# Tuning a nanobody against a HEAT repeat protein

The surface we are looking at belongs to a HEAT repeat domain-containing protein from Acidithiobacillaceae. Our nanobody covered a patch of helices and neighbouring loops, where aromatic and aliphatic side chains lay among charged ones. All the structures and binding effects that follow were computed, and none was measured at the bench.

The target: MNHHYCPLCFAEIPIGVENCPACGRNIEAWERQTPYYDRLIWALKNPHSEVRMGAILSLANQNHAEAAGPLAECAMSYPVDVIQGLAVIRAIKNVPDSPEKVSALQGLSHHAAHAVRVAAEEALNTSTSLRLA

The starting nanobody: QVQLVETGGGLVQPGGSLRLSCTASGFTLYNSLMYWVRQAPGKGLEWLSEIITLTGFSSYADSVKGRFTISRDNAKNTLYLQMNSLQPDDTAVYFCAKLEPPGIPGGPRYFYWGQGTQVTVSS

The predicted pose of the binder on its target:
Amino acid sequence: MNHHYCPLCFAEIPIGVENCPACGRNIEAWERQTPYYDRLIWALKNPHSEVRMGAILSLANQNHAEAAGPLAECAMSYPVDVIQGLAVIRAIKNVPDSPEKVSALQGLSHHAAHAVRVAAEEALNTSTSLRLA
Amino acid sequence: QVQLVETGGGLVQPGGSLRLSCTASGFTLYNSLMYWVRQAPGKGLEWLSEIITLTGFSSYADSVKGRFTISRDNAKNTLYLQMNSLQPDDTAVYFCAKLEPPGIPGGPRYFYWGQGTQVTVSS
């Protein structure tokens, strides 16, 4: 098992360490016990952009509409990372249609980056949840 | 300022039950990693349970698995620990805790702790 960051506390750790030296948690046990979706949701809070980006791309394939809120929160928390913000929009578009998806995109239409606001507005114009009404 | 306040401790006979509450303020519980931890007299801290409050996924230490249940009510900003089949060895001060991960690489991590609530299991 190769870890550069503790999946719980996000401390940088040696590859192959059994227990995180910063928080004490057994990493293999946590990863074995915690479903993949739950691990991805928590990873959106990781301060390292490469970890967040991996989680964003993976959540796009998890078919869970409830991911839209945490995805939008991630983009709003890192407003200068325009590439990540656009990846979040793409991921939210791929999750099932729901009121949560619409609310997430509405929040992102107020993002600090113009490109993210435009992408969120375009996604809202094509959302099937509101257009079905 | 993050604050956690535990309530619900007390004296209970062996085999009894208690429900602890942890009321959070200064942050929303909605999307957090939260813990219950205890400290028995003269002992170190013992991790008991954790929950990812967004999804409700939880896990337990072997010593309490099957007897204790962690839960939360995000609308009330409150974490719970239901403790059943209590034994004298469960006597301890019980704390809830929040892990605050760093916002940037190399930034500080924090654990925020409550003041604790005493649970005493005695015949």
């Amino acid at each position: 098992m190769n870890h550069h960051y503790c999946p719980l506390c996000f401390a940088e750790i040696p590859i192959g360490v059994e227990n995180c030296p910063a928080c004490g948690r057994n990493i293999e046990a946590w990863e074995r016990q915690t479903p993949y979706y739950d691990r991805l949701i928590w990873a959106l809070k990781n301060p390292h952009s490469e970890v967040r980006m991996g989680a964003i791309l993976s959540l796009a394939n998890q078919n869970h509409a409830e991911a839209a809120g945490p995805l939008a929160e991630c983009a709003m928390s890192y407003p200068v990372d325009v590439i990540q913000g656009l990846a979040v929009i793409r991921a939210i578009k791929n999750v099932p249609d729901s009121p949560e998806k619409v609310s997430a995109l509405q929040g992102l239409s107020h993002h600090a980056a113009h490109a993210v606001r435009v992408a969120a507005e375009e996604a809202l114009n094509t959302s099937t949840s509101l257009r079905l009404a | 300022q993050v604050q956690l306040v535990e309530t619900g401790g007390g004296l209970v006979q062996p085999g009894g039950s208690l429900r602890l509450s942890c009321t959070a303020s200064g942050f929303t519980l909605y999307n957090s990693l939260m813990y219950w931890v205890r400290q028995a007299p003269g002992k170190g801290l013992e991790w008991l349970s954790e929950i990812i409050t967004l999804t409700g996924f939880s896990s337990y230490a072997d010593s309490v698995k099957g007897r204790f249940t962690i839960s939360r009510d995000n609308a009330k900003n409150t974490l719970y620990l239901q403790m059943n089949s209590l034994q004298p060895d469960d006597t301890a001060v019980y704390f809830c805790a929040k892990l605050e991960p760093p916002g940037i690489p190399g930034g500080p991590r924090y654990f925020y702790w409550g003041q604790g609530t005493q649970v005493t299991v005695s015949s």

Numbering runs sequentially along each chain, without an antibody scheme. Each candidate was built on the best design so far, the incumbent, and compared with it.

## 1. L54->V

We begin in the binder's CDR2 loop, where L54 rested against target I41 and P70. In the L54->V variant, predicted recognition of the target was greatly improved over the start.

Valine kept both partners, while binder Y30 and N31 gained packing against target G69 and E73, respectively. The shorter side chain probably let neighbouring CDR1 settle closer to that helix. V54 was carried forward.

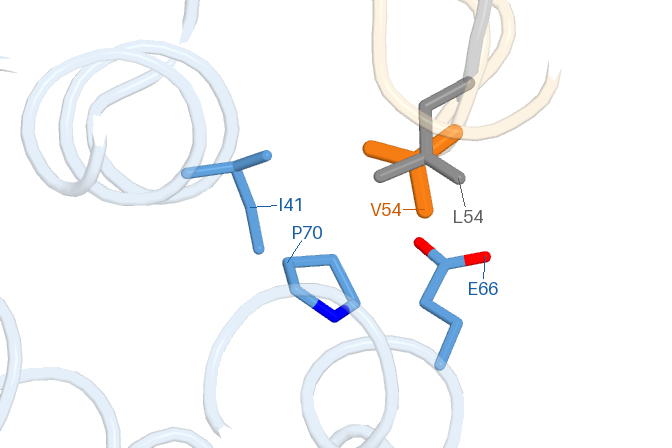
L54->V beside target I41, E66 and P70, with the old side chain gray, the new one orange and target residues blue. In every panel, a dashed line is a polar contact in that particular model; some don't hold up in repeat predictions, and the text doesn't count them.

## 2. N31->W and R109->P

In CDR1, N31 touched target P70 and hydrogen-bonded to E73 and, through backbone, K45. In CDR3, R109 lay against target C9 and A11, bonding to the C9 backbone. After N31->W and R109->P, the predicted affinity was higher.

Tryptophan spread across target I41, W42, L44, K45, P70 and E73, keeping the backbone bond, while proline met C9 and A22. The large ring plausibly buried more nonpolar surface, though either substitution could have contributed. Both joined the incumbent.

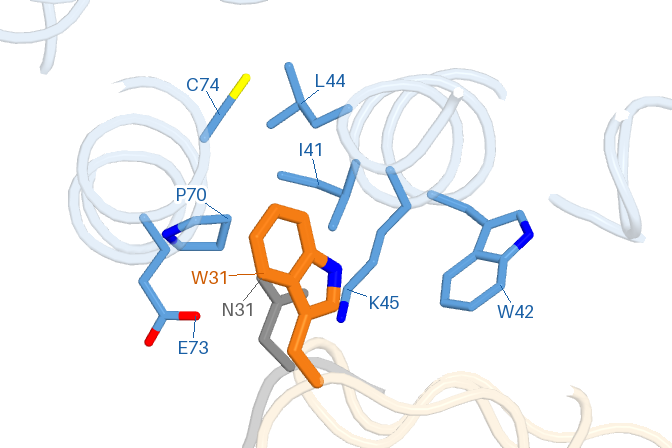
N31->W among target I41, W42, L44, K45, P70, E73 and C74.

## 3. I52->V and P105->L

Binder I52, in CDR2, leaned on target D38, and P105, in CDR3, on target P47. Relative to the incumbent, I52->V with P105->L made the nanobody a poorer predicted binder.

Valine only grazed D38, leucine found no lasting partner, and binder E50 lost its salt bridge to target R25. Thinner packing at either site may explain the drop.

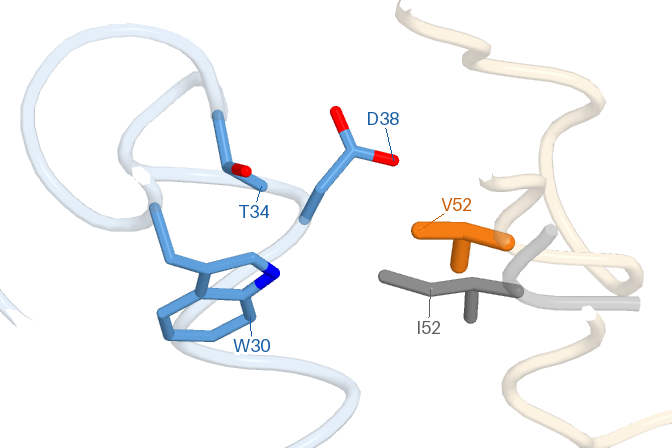
I52->V near target W30, T34 and D38.

## 4. E50->S and G106->R

Besides that salt bridge, CDR2's E50 hydrogen-bonded to target W30, while CDR3's G106 brushed target H48. For the modelled complex, E50->S with G106->R was a strongly affinity-reducing change.

Neither new residue held a steady contact, and the nanobody sat differently. Losing a charged anchor could have done this, as could replacing a flexible glycine.

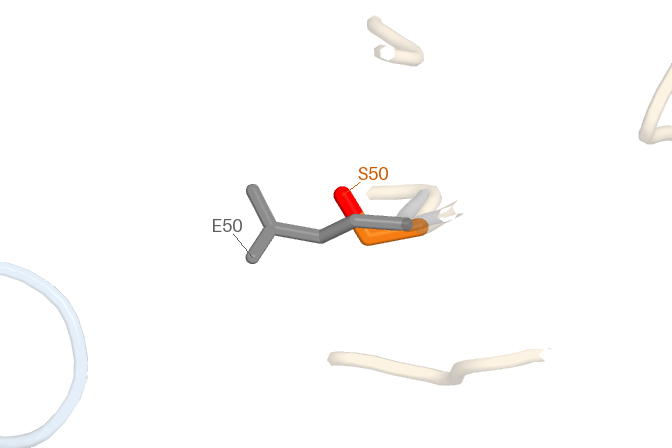
E50->S, with the old binder laid onto the new pose and no target residue close enough to draw.

## 5. Y30->P

Back in CDR1, Y30 only skimmed target G69, P70 and E73. In the Y30->P variant, predicted recognition was poorer than in the incumbent.

Proline made no stable contact. Next door, binder W31 lost its packing on target I41 and its backbone bond to K45, so proline probably distorted the loop.

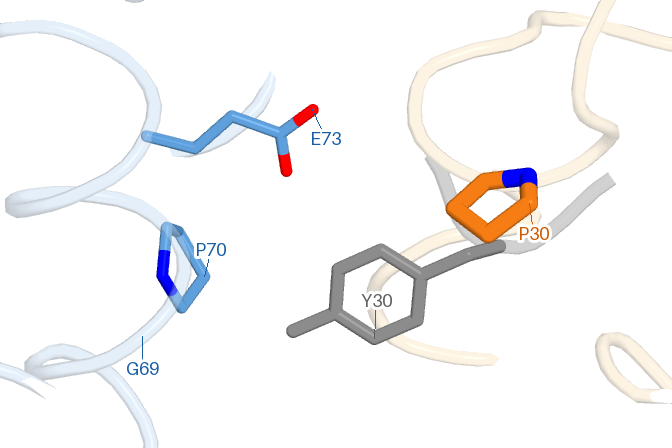
Y30->P beside target G69, P70 and E73.

## 6. W31->A

Now consider binder W31 itself, which spanned the target helices bearing I41 and P70. After W31->A, the computed affinity was much lower.

Alanine scarcely reached target W42, K45 and E73. This substitution came alone, so it supported the idea that the broad ring carried much of the interface.

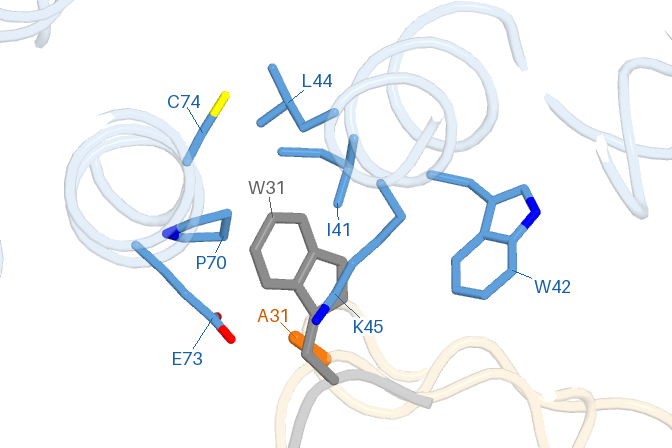
W31->A among target I41, W42, L44, K45, P70, E73 and C74.

## 7. Y30->D and F111->H

Both binder residues made only glancing contacts, Y30 around target P70 and CDR3's F111 with target C23. Relative to the incumbent, Y30->D with F111->H gave a far poorer predicted binder.

Aspartate had no regular partner, histidine still grazed C23, and binder S59 lost its hydrogen bond to target Q33. Repulsion between D30 and target E73 was conceivable, but the contacts hardly explained so large a fall.

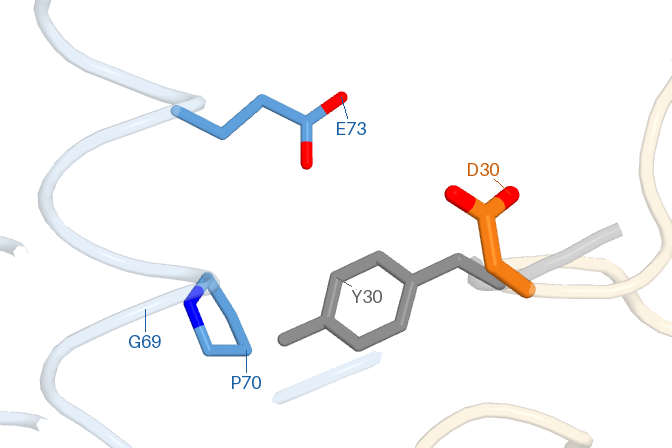
Y30->D beside target G69, P70 and E73.

## 8. S59->Q

In the incumbent's CDR2, S59 hydrogen-bonded to target Q33. For the modelled complex, S59->Q was an essentially affinity-neutral change.

Glutamine bonded to target T34 instead, apparently trading one polar contact for a similar one. The incumbent kept serine.

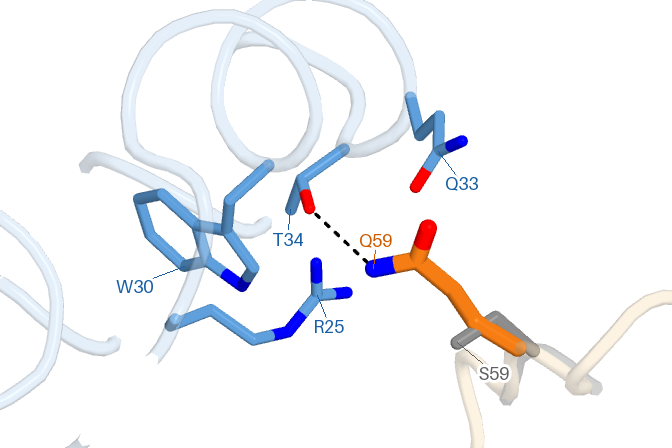
S59->Q near target R25, W30, Q33 and T34.

## 9. I104->M

In CDR3, I104 lightly touched target P47. In the I104->M variant, predicted recognition was about equal to the incumbent's.

Methionine touched P47 just as lightly, suggesting that neither side chain contributed much. Isoleucine stayed.

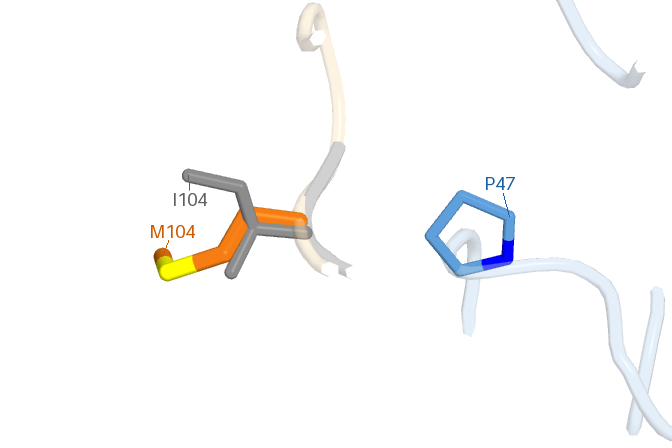
I104->M beside target P47.

## 10. V54->M

Binder V54 now rested on target P70. After V54->M, the expected affinity was much lower.

Methionine reached both I41 and P70, but binder P102 came away from target P47. Remember that leucine also trailed valine: this site seemed to suit a short, branched side chain, with longer ones perhaps propping the interface apart.

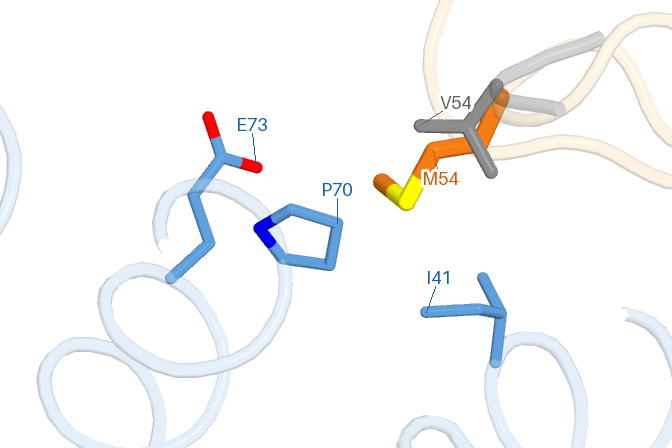
V54->M near target I41, P70 and E73.

## 11. Y30->I and T55->V

Binder Y30 skirted the target helix around P70, while CDR2's T55 pressed against target D38 and I41 and hydrogen-bonded to D38. Relative to the incumbent, Y30->I with T55->V made a far poorer predicted binder.

No reliable binding arrangement emerged, so new contacts could not be read. Valine resembles threonine but lacks its hydroxyl, making the D38 bond a suspect, although position 30 may have mattered too.

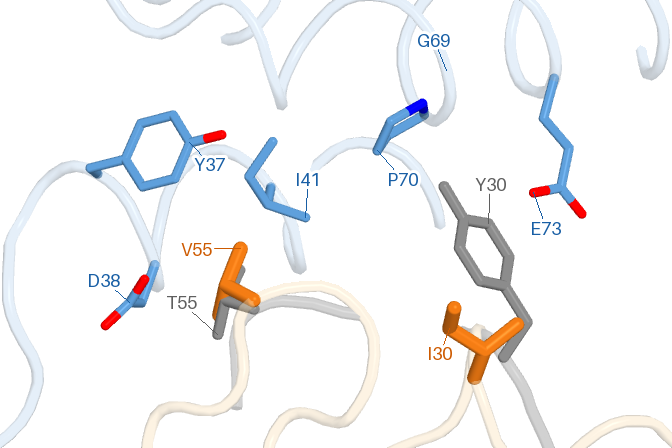
T55->V and Y30->I with target Y37, D38, I41, G69, P70 and E73.

## 12. E50->K

This candidate reversed the charge of binder E50, the partner of target R25 and W30. For the modelled complex, E50->K was an affinity-reducing change.

The nanobody shifted, and its lysine formed a salt bridge with the target's own E50. Repulsion from R25 probably disfavored the original placement.

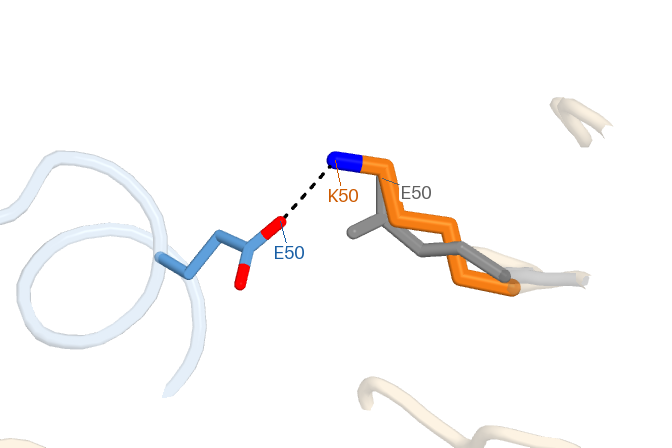
Binder E50->K near target E50, with the old binder laid onto the new pose.

## 13. P101->I

In CDR3, P101 nestled against the target aromatics F10 and W42. In the P101->I variant, predicted recognition was poorer than in the incumbent.

Isoleucine kept both and added target C9, yet binder P102 lost target P47. Proline's rigid ring may have held the loop in shape.

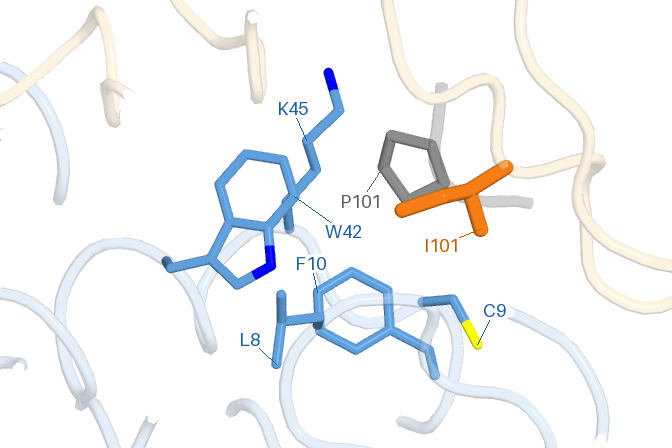
P101->I among target L8, C9, F10, W42 and K45.

## 14. I52->F

Binder I52 packed against target D38 alone. After I52->F, the predicted affinity was higher.

Phenylalanine reached target W30, T34, D38 and W42, probably filling space that isoleucine, like valine, left empty. Binder W31 gained a hydrogen bond to the target I41 backbone, although binder T55 and F57 lost packing on I41 and Q33, respectively. F52 was carried forward.

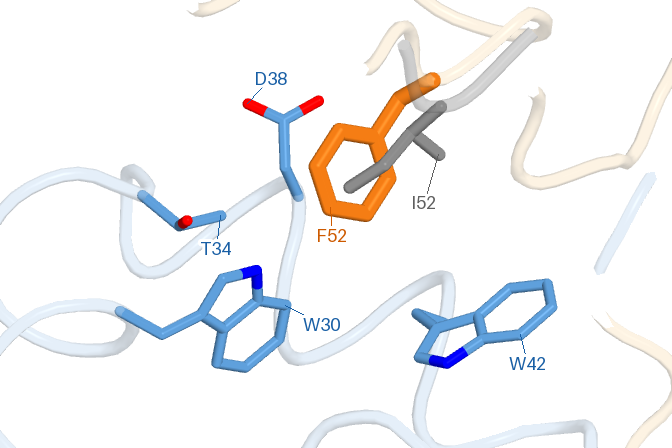
I52->F among target W30, T34, D38 and W42.

## 15. P101->R

In this incumbent, binder P101 touched target F10, W42 and K45. Against it, P101->R made a far poorer predicted binder.

Arginine kept F10 and K45 and bonded to the K45 backbone, but lost W42. As with isoleucine, an added contact apparently could not replace proline's compact shape.

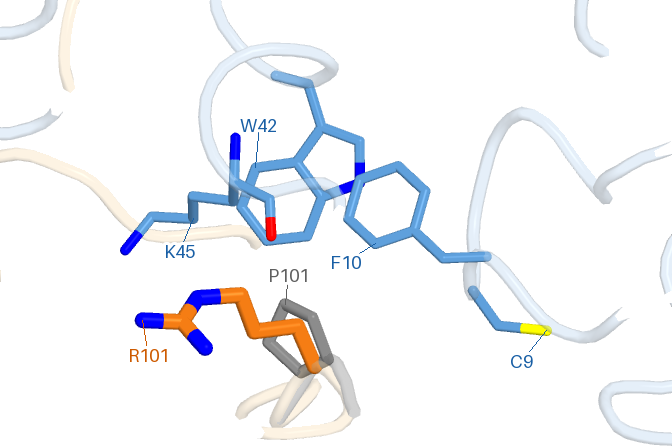
P101->R among target C9, F10, W42 and K45.

## What the predictions favored

Candidate 14 was the overall best, combining L54->V, N31->W, R109->P and I52->F. It was predicted to bind far better than the start, with a confidently modelled interface.

Its sequence: QVQLVETGGGLVQPGGSLRLSCTASGFTLYWSLMYWVRQAPGKGLEWLSEIFTVTGFSSYADSVKGRFTISRDNAKNTLYLQMNSLQPDDTAVYFCAKLEPPGIPGGPPYFYWGQGTQVTVSS

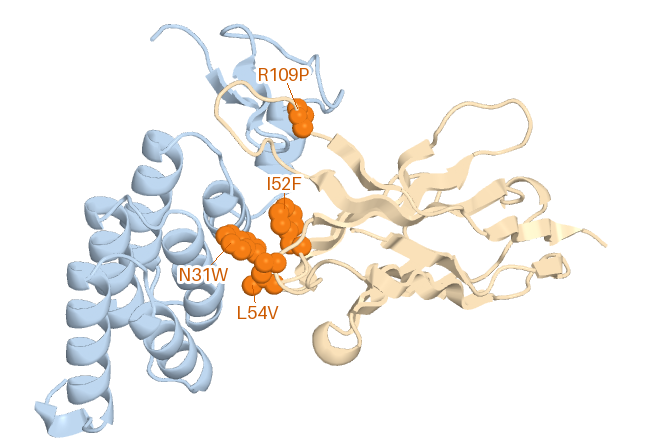
The final complex, target pale blue and binder pale orange, with side chains that differ from the start as orange spheres.

So what did this target want? The predictions favored binder aromatics at 31, bridging two helices, and at 52, beside target W30 and W42. They preferred compact valine at 54 and proline at 101. Glutamate at 50 appeared to help set the pose, and, less certainly, threonine at 55 suited target D38. Proline at 109 was never tested alone, while 59 and 104 each tolerated the one alternative tried.

The predictions argued against shrinking 31, lengthening 54, reversing the charge at 50, putting proline at 30 or removing it from 101. Extra contacts alone were not enough to make a substitution favorable.